The target is an acetyltransferase from Armatimonadota, or possibly a single domain of that protein. Its site is a largely helical surface where exposed hydrophobic side chains lie among acidic ones.

Target sequence: MSTEEAVLQTYTADCVQTAEERSAVFALRMLVFVEEQRVPIEEELDAYDITATHFLIRKAPAPENTEDGVVGTARLIDKGHGTGKIGRVAMHIEHRGVGAGAKLMLYIEEFARLEGYTELLLEAQTYAIGFYEKLGYVAEGDIFMDCDIPHRLMRYRLE

The starting design, a minibinder of 63 residues: RRRPSREEYDEELIELLGEALKFAIKEAPRDGDITPERVIRWLRRIVRDYEEIMEAEEEEENR

Predicted starting complex, target first:
């Protein structure tokens, strides 16, 4: 087993199920989007957080600067007709670049297949398009701005 | 995953509003642009949008 594989084994993805887990993922989103990226605070939490499926990825043993080891999160919104939209993808800065974000996304992909989704959409920040392309997403349409950050729509068929 | 009841969704709304308020209170000393008026508008938008989502889901279920 390579060193990279051993590091990835310390990360575990899961669905958010408890109030404590929800609070941890919201705190992480605030850290990444509001504090680091300077997204306006009122844009971060919205009504879709109530109906979405939330996901997390934990590192074990839990780093001291985390809530119960939570170092990454994303949400999945049901758009109907077999389409899911992934959003609020955030990784703690100290845990980027080791493959944990990809592990989280692959977990969500498998979850979506099991739930009967046929495609996934996301609005990628342009700096992250390459990351999603390696996971099989295809960028569509023109660049658009959201909270002064450039994005593109990306699509992945789950067939 | 079992679809939550309206009561379970209502409880999650209260928790989400609580999280938004907790974060705003924590950050307001650091960021003077986080005013009471902005926070109130934020909370109102969450509730309004939530009610619209719930109404749309109820109409779809009744078809």
């Amino acid at each position: 087993m390579s060193t990279e594989e051993a590091v990835l084994q310390t990360y575990t993805a899961d669905c958010v199920q408890t109030a404590e887990e929800r609070s941890a993922v919201f705190a992480l989103r605030m850290l990444v989007f509001v504090e680091e990226q300077r997204v306006p605070i009122e844009e971060e939490l919205d009504a879709y957080d109530i109906t979405a499926t939330h996901f997390l990825i934990r590192k074990a043993p839990a780093p001291e600067n985390t809530e119960d080891g939570v170092v990454g999160t994303a949400r999945l919104i049901d758009k109907g007709h077999g389409t899911g939209k992934i959003g609020r993808v955030a990784m703690h800065i100290e845990h980027r670049g080791v493959g944990a974000g990809a592990k989280l996304m692959l977990y969500i992909e498998e979850f979506a297949r099991l739930e009967g989704y046929t495609e996934l959409l996301l609005e990628a920040q342009t700096y992250a398009i390459g990351f999603y392309e390696k996971l099989g997403y295809v960028a569509e349409g023109d660049i658009f701005m959201d909270c002064d950050i450039p994005h593109r729509l990306m699509r992945y068929r789950l067939e | 995953r079992r679809r939550p009841s309206r009561e379970e969704y209502d409880e999650e709304l209260i928790e989400l509003l609580g999280e938004a308020l907790k974060f705003a209170i924590k950050e307001a000393p650091r960021d003077g642009d986080i005013t009471p008026e902005r926070v109130i508008r934020w909370l109102r938008r969450i509730v309004r949008d939530y009610e619209e989502i719930m109404e749309a889901e109820e109409e779809e279920e009744n078809r």

The binder laid two helices across the site. The first ran over target I50, F26 and M30, while the second followed the stretch from target I41 to I50. Every complex described here was modeled, and every binding outcome is a prediction rather than a measurement. Each variant was built on the best design so far, called the baseline, and compared with it.

The first variant was L13A+E15A+R45P. In the first helix, L13 rested on target I50 and E15 grazed target R22; in the second, R45 hydrogen-bonded to the backbone of target E42. Predicted affinity decreased sharply. Both alanines made contact, but the arginine's bond vanished, as did those from binder W42 to the backbone of target E42 and L45. Proline may have distorted the second helix.

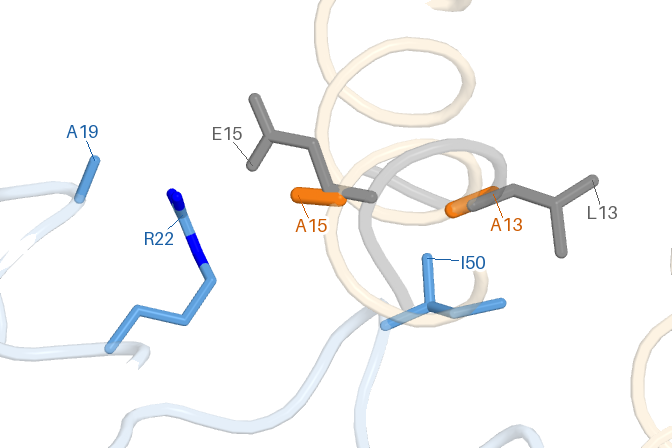
L13A and E15A near target A19, R22 and I50, with old side chains gray, new ones orange and target residues blue. Here and below, any dashes link polar atoms that lie close in one sampled model; the description keeps to bonds found in a majority of the models.

E15K+L16Y+I46F replaced a leucine nestled among target F26, L45, D49 and I50, along with light contacts from E15 to target R22 and from I46 to target L45, D46 and A47. The combination was predicted to be tolerated, with no clear gain, so the baseline stayed. Binder Y16 hydrogen-bonded to target D49 and binder F46 packed more extensively, perhaps offsetting lost contacts with target F26, S23 and I41.

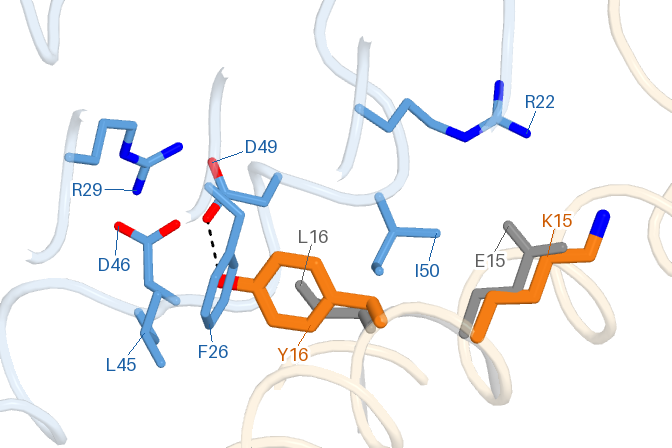
L16Y and E15K with target R22, F26, L45, D49 and I50.

In E27L+D49P+Y50V, the outgoing glutamate sat near the like charge of target E35, the aspartate brushed target A47, and the tyrosine lay on target I50. This was computed to be highly unfavorable. Although the repulsion was gone, binder V50 no longer reached target I50, and binder E12 lost its salt bridge. A proline within the second helix was again a plausible cause.

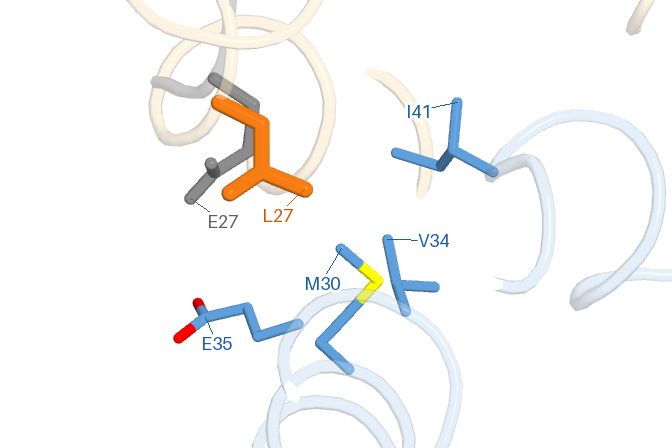
E27L beside target M30, V34, E35 and I41.

E12L+F23L+W42V involved both helices. E12 formed a salt bridge with target R22, F23 covered target M30, V34 and I41, and W42 spanned target I41, E42 and L45 with packing and backbone hydrogen bonds. A large decrease in predicted affinity followed. The binder could not be placed reliably, leaving no contacts from which to assign blame.

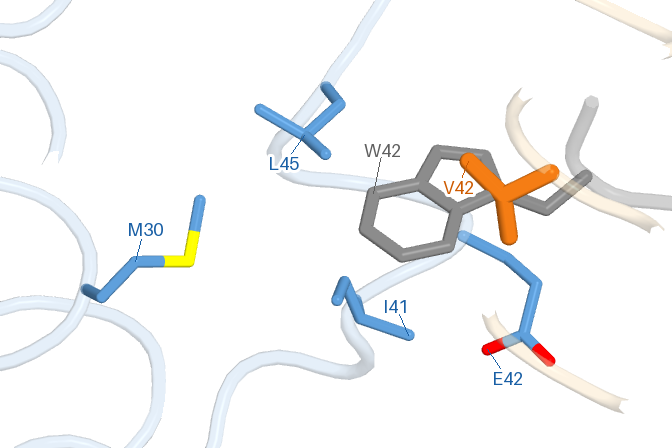
W42V with target M30, I41, E42 and L45.

Next came E12N+L13Y+I53L, at the salt bridge to target R22, the leucine on target I50, and an isoleucine against target A47 and Y48. It was predicted to be severely damaging, and its placement was uncertain. Asparagine cannot supply glutamate's charge, though either of the other replacements might also have mattered.

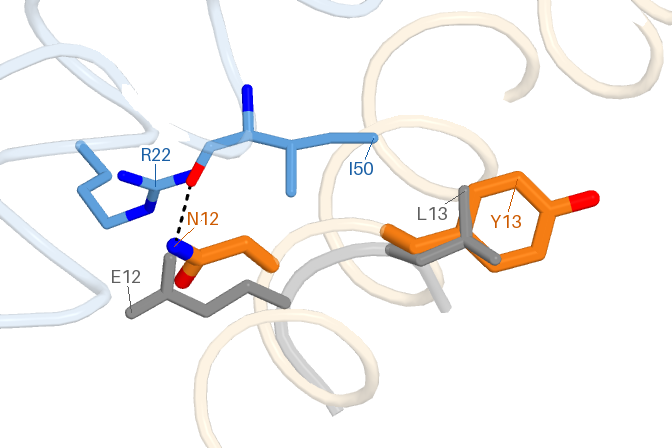
E12N and L13Y next to target R22 and I50.

F23L+R38E+I46P changed the ring over target M30, the arginine paired with target E42, and the isoleucine skimming target L45, D46 and A47. Predicted affinity decreased steeply, and no dependable arrangement emerged. Placing an acid opposite an acid could have hurt, as could putting proline inside a helix.

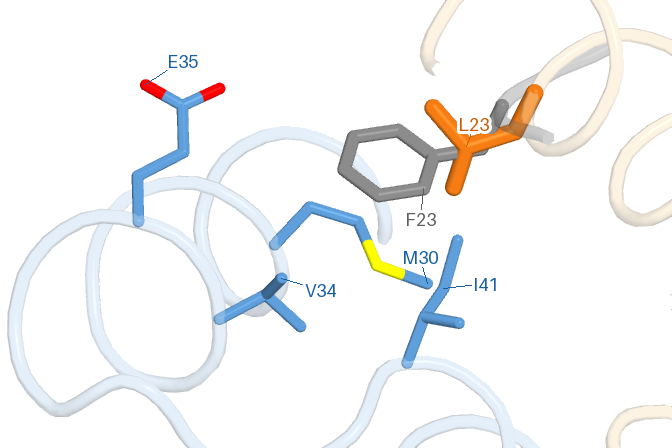
F23L, laid onto the baseline's pose, with target M30, V34, E35 and I41.

E15Q+E19P+A20F lay wholly in the first helix. E19 packed against target S23 and F26 and hydrogen-bonded to that serine, while E15 and A20 made glancing contact with target R22 and L45, respectively. The set was predicted to be very damaging. Binder F20 reached target I41 and E42, but binder Y9, L13 and L16 lost their hold on target T51, I50 and L45. The proline or the bulky ring may have shifted the helix.

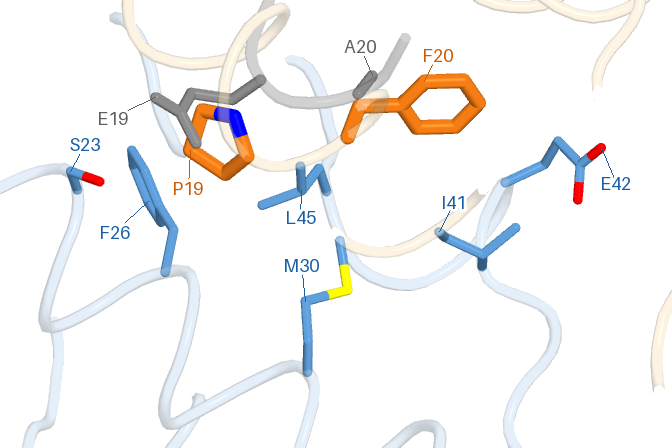
E19P and A20F with target S23, F26, M30, I41, E42 and L45.

With L13W+E27Q+I53T, the replacements fell on the leucine over target I50, the glutamate near target E35, and the isoleucine against target A47 and Y48. Predicted affinity decreased greatly, and the modeled complex was too uncertain to read. Tryptophan, like tyrosine earlier, might have been too large for binder position 13, but both variants also gave up binder I53.

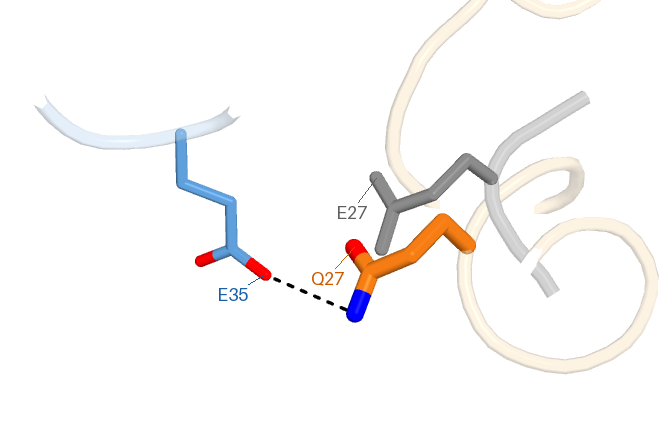
E27Q beside target E35.

Before the replacements A24F+R38V+Y50I, A24 just reached target I41, R38 paired with target E42, and Y50 leaned on target I50. The variant was computed to be much less favorable. Its position on the target was unresolved, so any explanation is tentative, but valine cannot form the arginine's salt bridge.

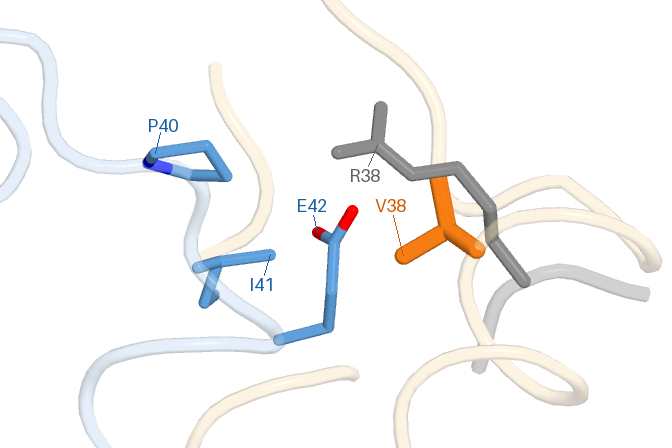
R38V with target P40, I41 and E42.

R1E+Y9D+I46K altered a terminal arginine at the fringe of target E115, a first-helix tyrosine on target T51, and the isoleucine near target L45, D46 and A47. It was computed to be strongly unfavorable, with no trustworthy binding geometry. Charged side chains may have been poor substitutes for the packing of tyrosine and isoleucine.

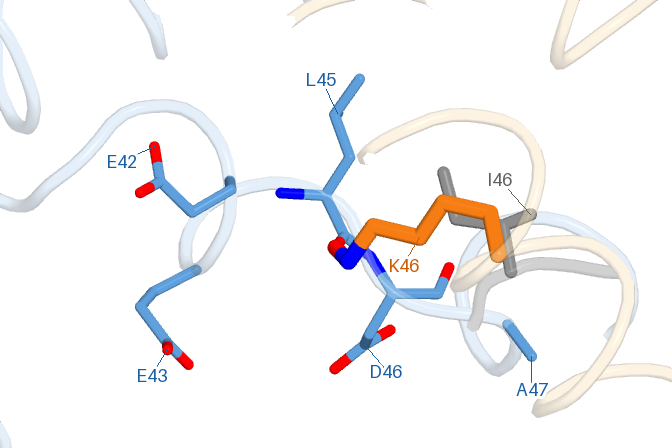
I46K with target E42, E43, L45, D46 and A47.

L13A+E19L+E57Y returned to the leucine on target I50 and the glutamate over target S23 and F26, and included a second-helix glutamate in faint contact with target T51. Predicted affinity increased, and this variant became the baseline. Binder A13 still met target I50, L19 lay on target S23 and F26 without the hydrogen bond, and Y57 remained peripheral. Binder R30 also settled against target E35. Leucine probably suited the aromatic face of target F26 better than a charged group did, though its effect was not isolated. Since L13A had appeared in the first variant too, the company it kept evidently mattered.

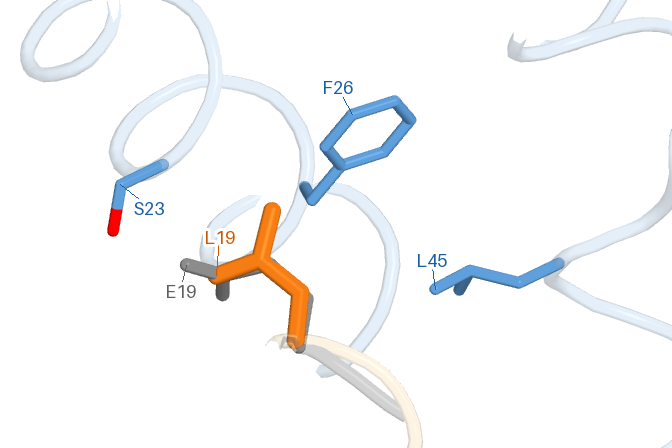
E19L with target S23, F26 and L45.

On this baseline, L16W+A20I+D49M replaced the leucine among target F26, L45, D49 and I50, an alanine close to target L45, and the aspartate brushing target A47. The result was computed to be unfavorable. Binder W16 extended to target R22 and H54 but left L45, which binder I20 now covered, and M49 lay along target D46, A47 and Y48. Meanwhile binder E27 and I34 came away from target I41, and binder W42 lost a backbone hydrogen bond. The added bulk may have bought local contacts at the expense of the overall fit.

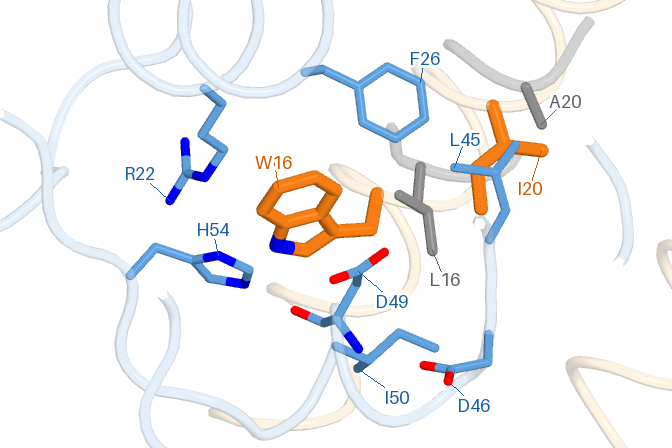
L16W and A20I with target R22, F26, L45, D49, I50 and H54.

L16F+W42V+Y57K changed the same leucine, the tryptophan spanning target I41, E42 and L45, and the tyrosine near target T51. Predicted affinity decreased by a wide margin. Binder F16 kept all the leucine's partners, but V42 touched only target E42 and made neither backbone hydrogen bond, while K57 found no lasting partner. The missing tryptophan seemed the likeliest cause, consistent with the earlier variant containing W42V.

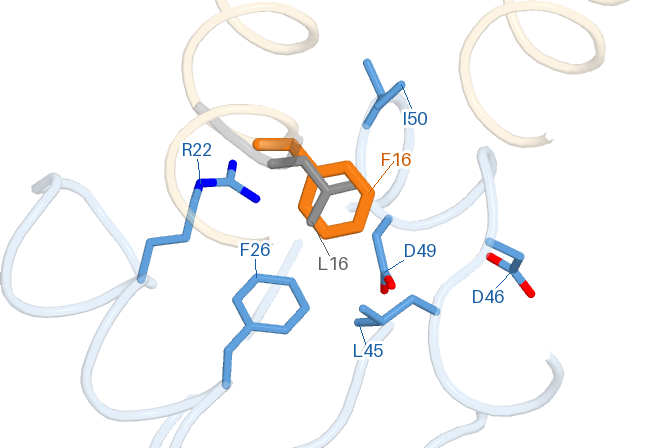
L16F with target R22, F26, L45, D46, D49 and I50.

In L16F+A24L+I34L, that leucine was replaced alongside two neighbors of target I41: A24, which grazed it, and the loop residue I34, which packed against it. This was predicted to be advantageous, and all three replacements entered the baseline. Binder F16 again sat among target F26, L45, D49 and I50, while L24 took up the contact with target I41 as binder L34 and W42 withdrew from it. Binder R3 gained a salt bridge to target D78, and binder L19 and Y50 added packing. Phenylalanine could evidently be accommodated, which pointed the previous loss toward W42V or Y57K.

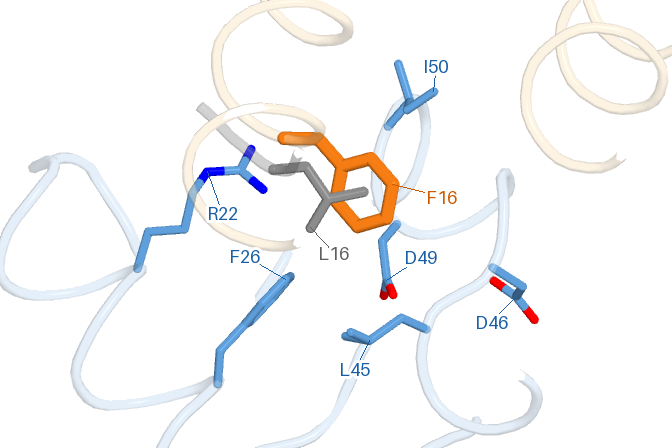
L16F among target R22, F26, L45, D46, D49 and I50.

F23L+E27Q+P29K concerned the far end of the first helix. F23 now lay on target F26, A27 and M30, E27 touched target I41 while near the like charge of target E35, and P29 had no regular partner. The set was computed to be favorable and was carried forward. Binder L23 kept target M30, Q27 kept target I41, and K29 stayed clear of the target, while binder L24 shifted from target I41 to E42. Relief of charge repulsion or a steadier helix without proline could explain the gain. Both F23L and E27Q had appeared in unfavorable combinations, so neither guaranteed an improvement.

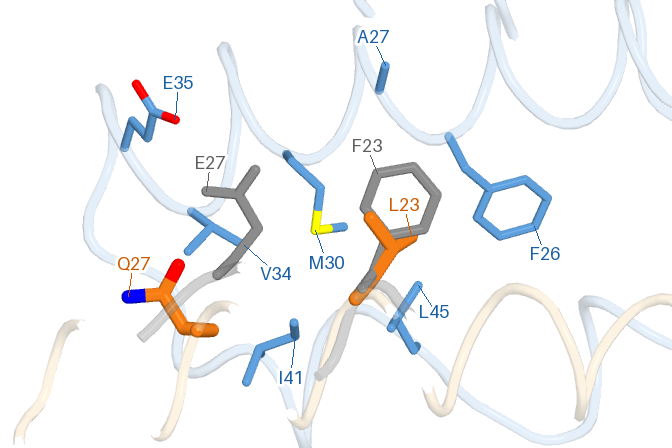
F23L and E27Q with target F26, A27, M30, V34, E35 and I41.

Y9N+L24V+D49W exchanged the tyrosine on target T51, the leucine on target E42, and the aspartate beside target A47. There was a large decrease in predicted affinity. Binder W49 spread over target D46, A47 and Y48 and V24 met target I41, but N9 lost touch with the target and the salt bridge from binder R3 disappeared. Both variants lacking Y9 had now fared badly, suggesting that its ring helped seat the first helix.

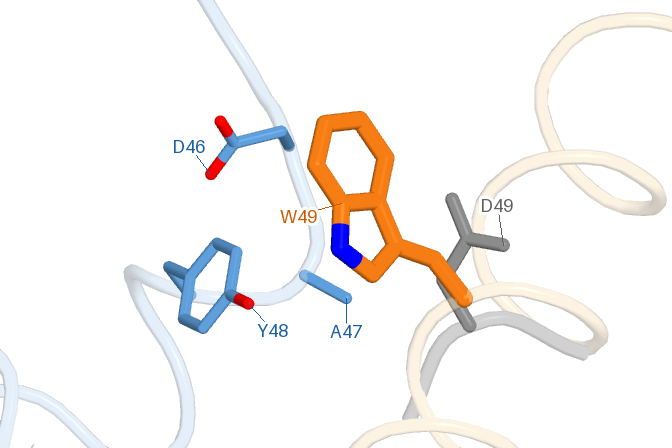
D49W with target D46, A47 and Y48.

In E12L+W42I+E60A, the outgoing residues were the glutamate paired with target R22, the tryptophan on target E42 and L45, and a second-helix glutamate that touched target G80 and bonded to the backbone of target H81. The variant was predicted to be damaging. Binder L12 only skimmed target R22 and I50, I42 retained just target E42, and A60 made no consistent contact. Each replacement removed a polar interaction, and new packing elsewhere apparently did not compensate.

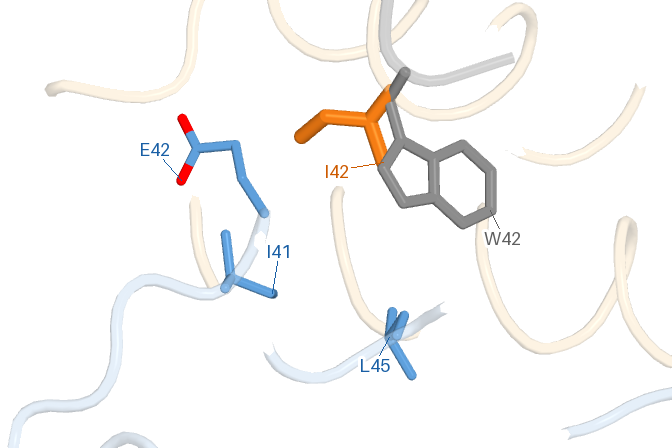
W42I with target I41, E42 and L45.

E12D+A13V+R63K made conservative replacements at the salt bridge to target R22, the alanine on target I50, and the terminal arginine hydrogen-bonded to target H81. Predicted affinity decreased. Binder V13 held its contact, but D12 scarcely reached target R22, K63 let go of target H81, and binder E60 lost its packing nearby. Keeping the charges was seemingly not enough without the reach of the original side chains.

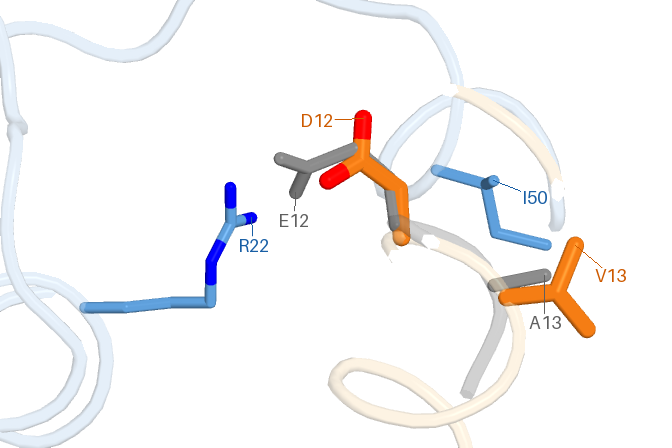
E12D and A13V next to target R22 and I50.

The best design overall combined L13A+E19L+E57Y, L16F+A24L+I34L and F23L+E27Q+P29K. Its predicted affinity was far higher than that of the starting design, and its interface was modeled with confidence.

Final sequence: RRRPSREEYDEEAIEFLGLALKLLIKQAKRDGDLTPERVIRWLRRIVRDYEEIMEAYEEEENR

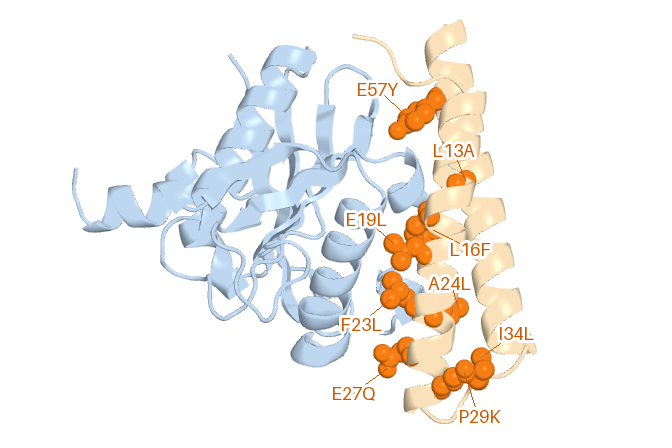
The whole final complex, with the target pale blue, the binder pale orange and side chains that differ from the start as orange spheres.

For this target, the predictions favor a hydrophobic face on the binder's first helix. That means phenylalanine at position 16 among target F26, L45, D49 and I50, leucine at 19 on target F26, leucines at 23 and 24 against target M30 and E42, and tyrosine at 9 on target T51. Alanine suffices at 13, and neutral glutamine suits 27, near acidic target E35. On the second helix, they favor tryptophan at 42, which both packs against target L45 and bonds to its backbone, with binder Y50 and I53 covering target A47, Y48, I50 and T51.

Around that core, the predictions favor long charged side chains: binder E12 opposite target R22, binder R38 and R45 opposite target E42 and E43, and binder E60 and R63 at target H81. They disfavor combinations that put proline within a helix, shrink binder W42, shorten or remove those charged partners, or add bulk at binder positions 13, 20 and 49. Because replacements always came in groups, each of these preferences remains an inference.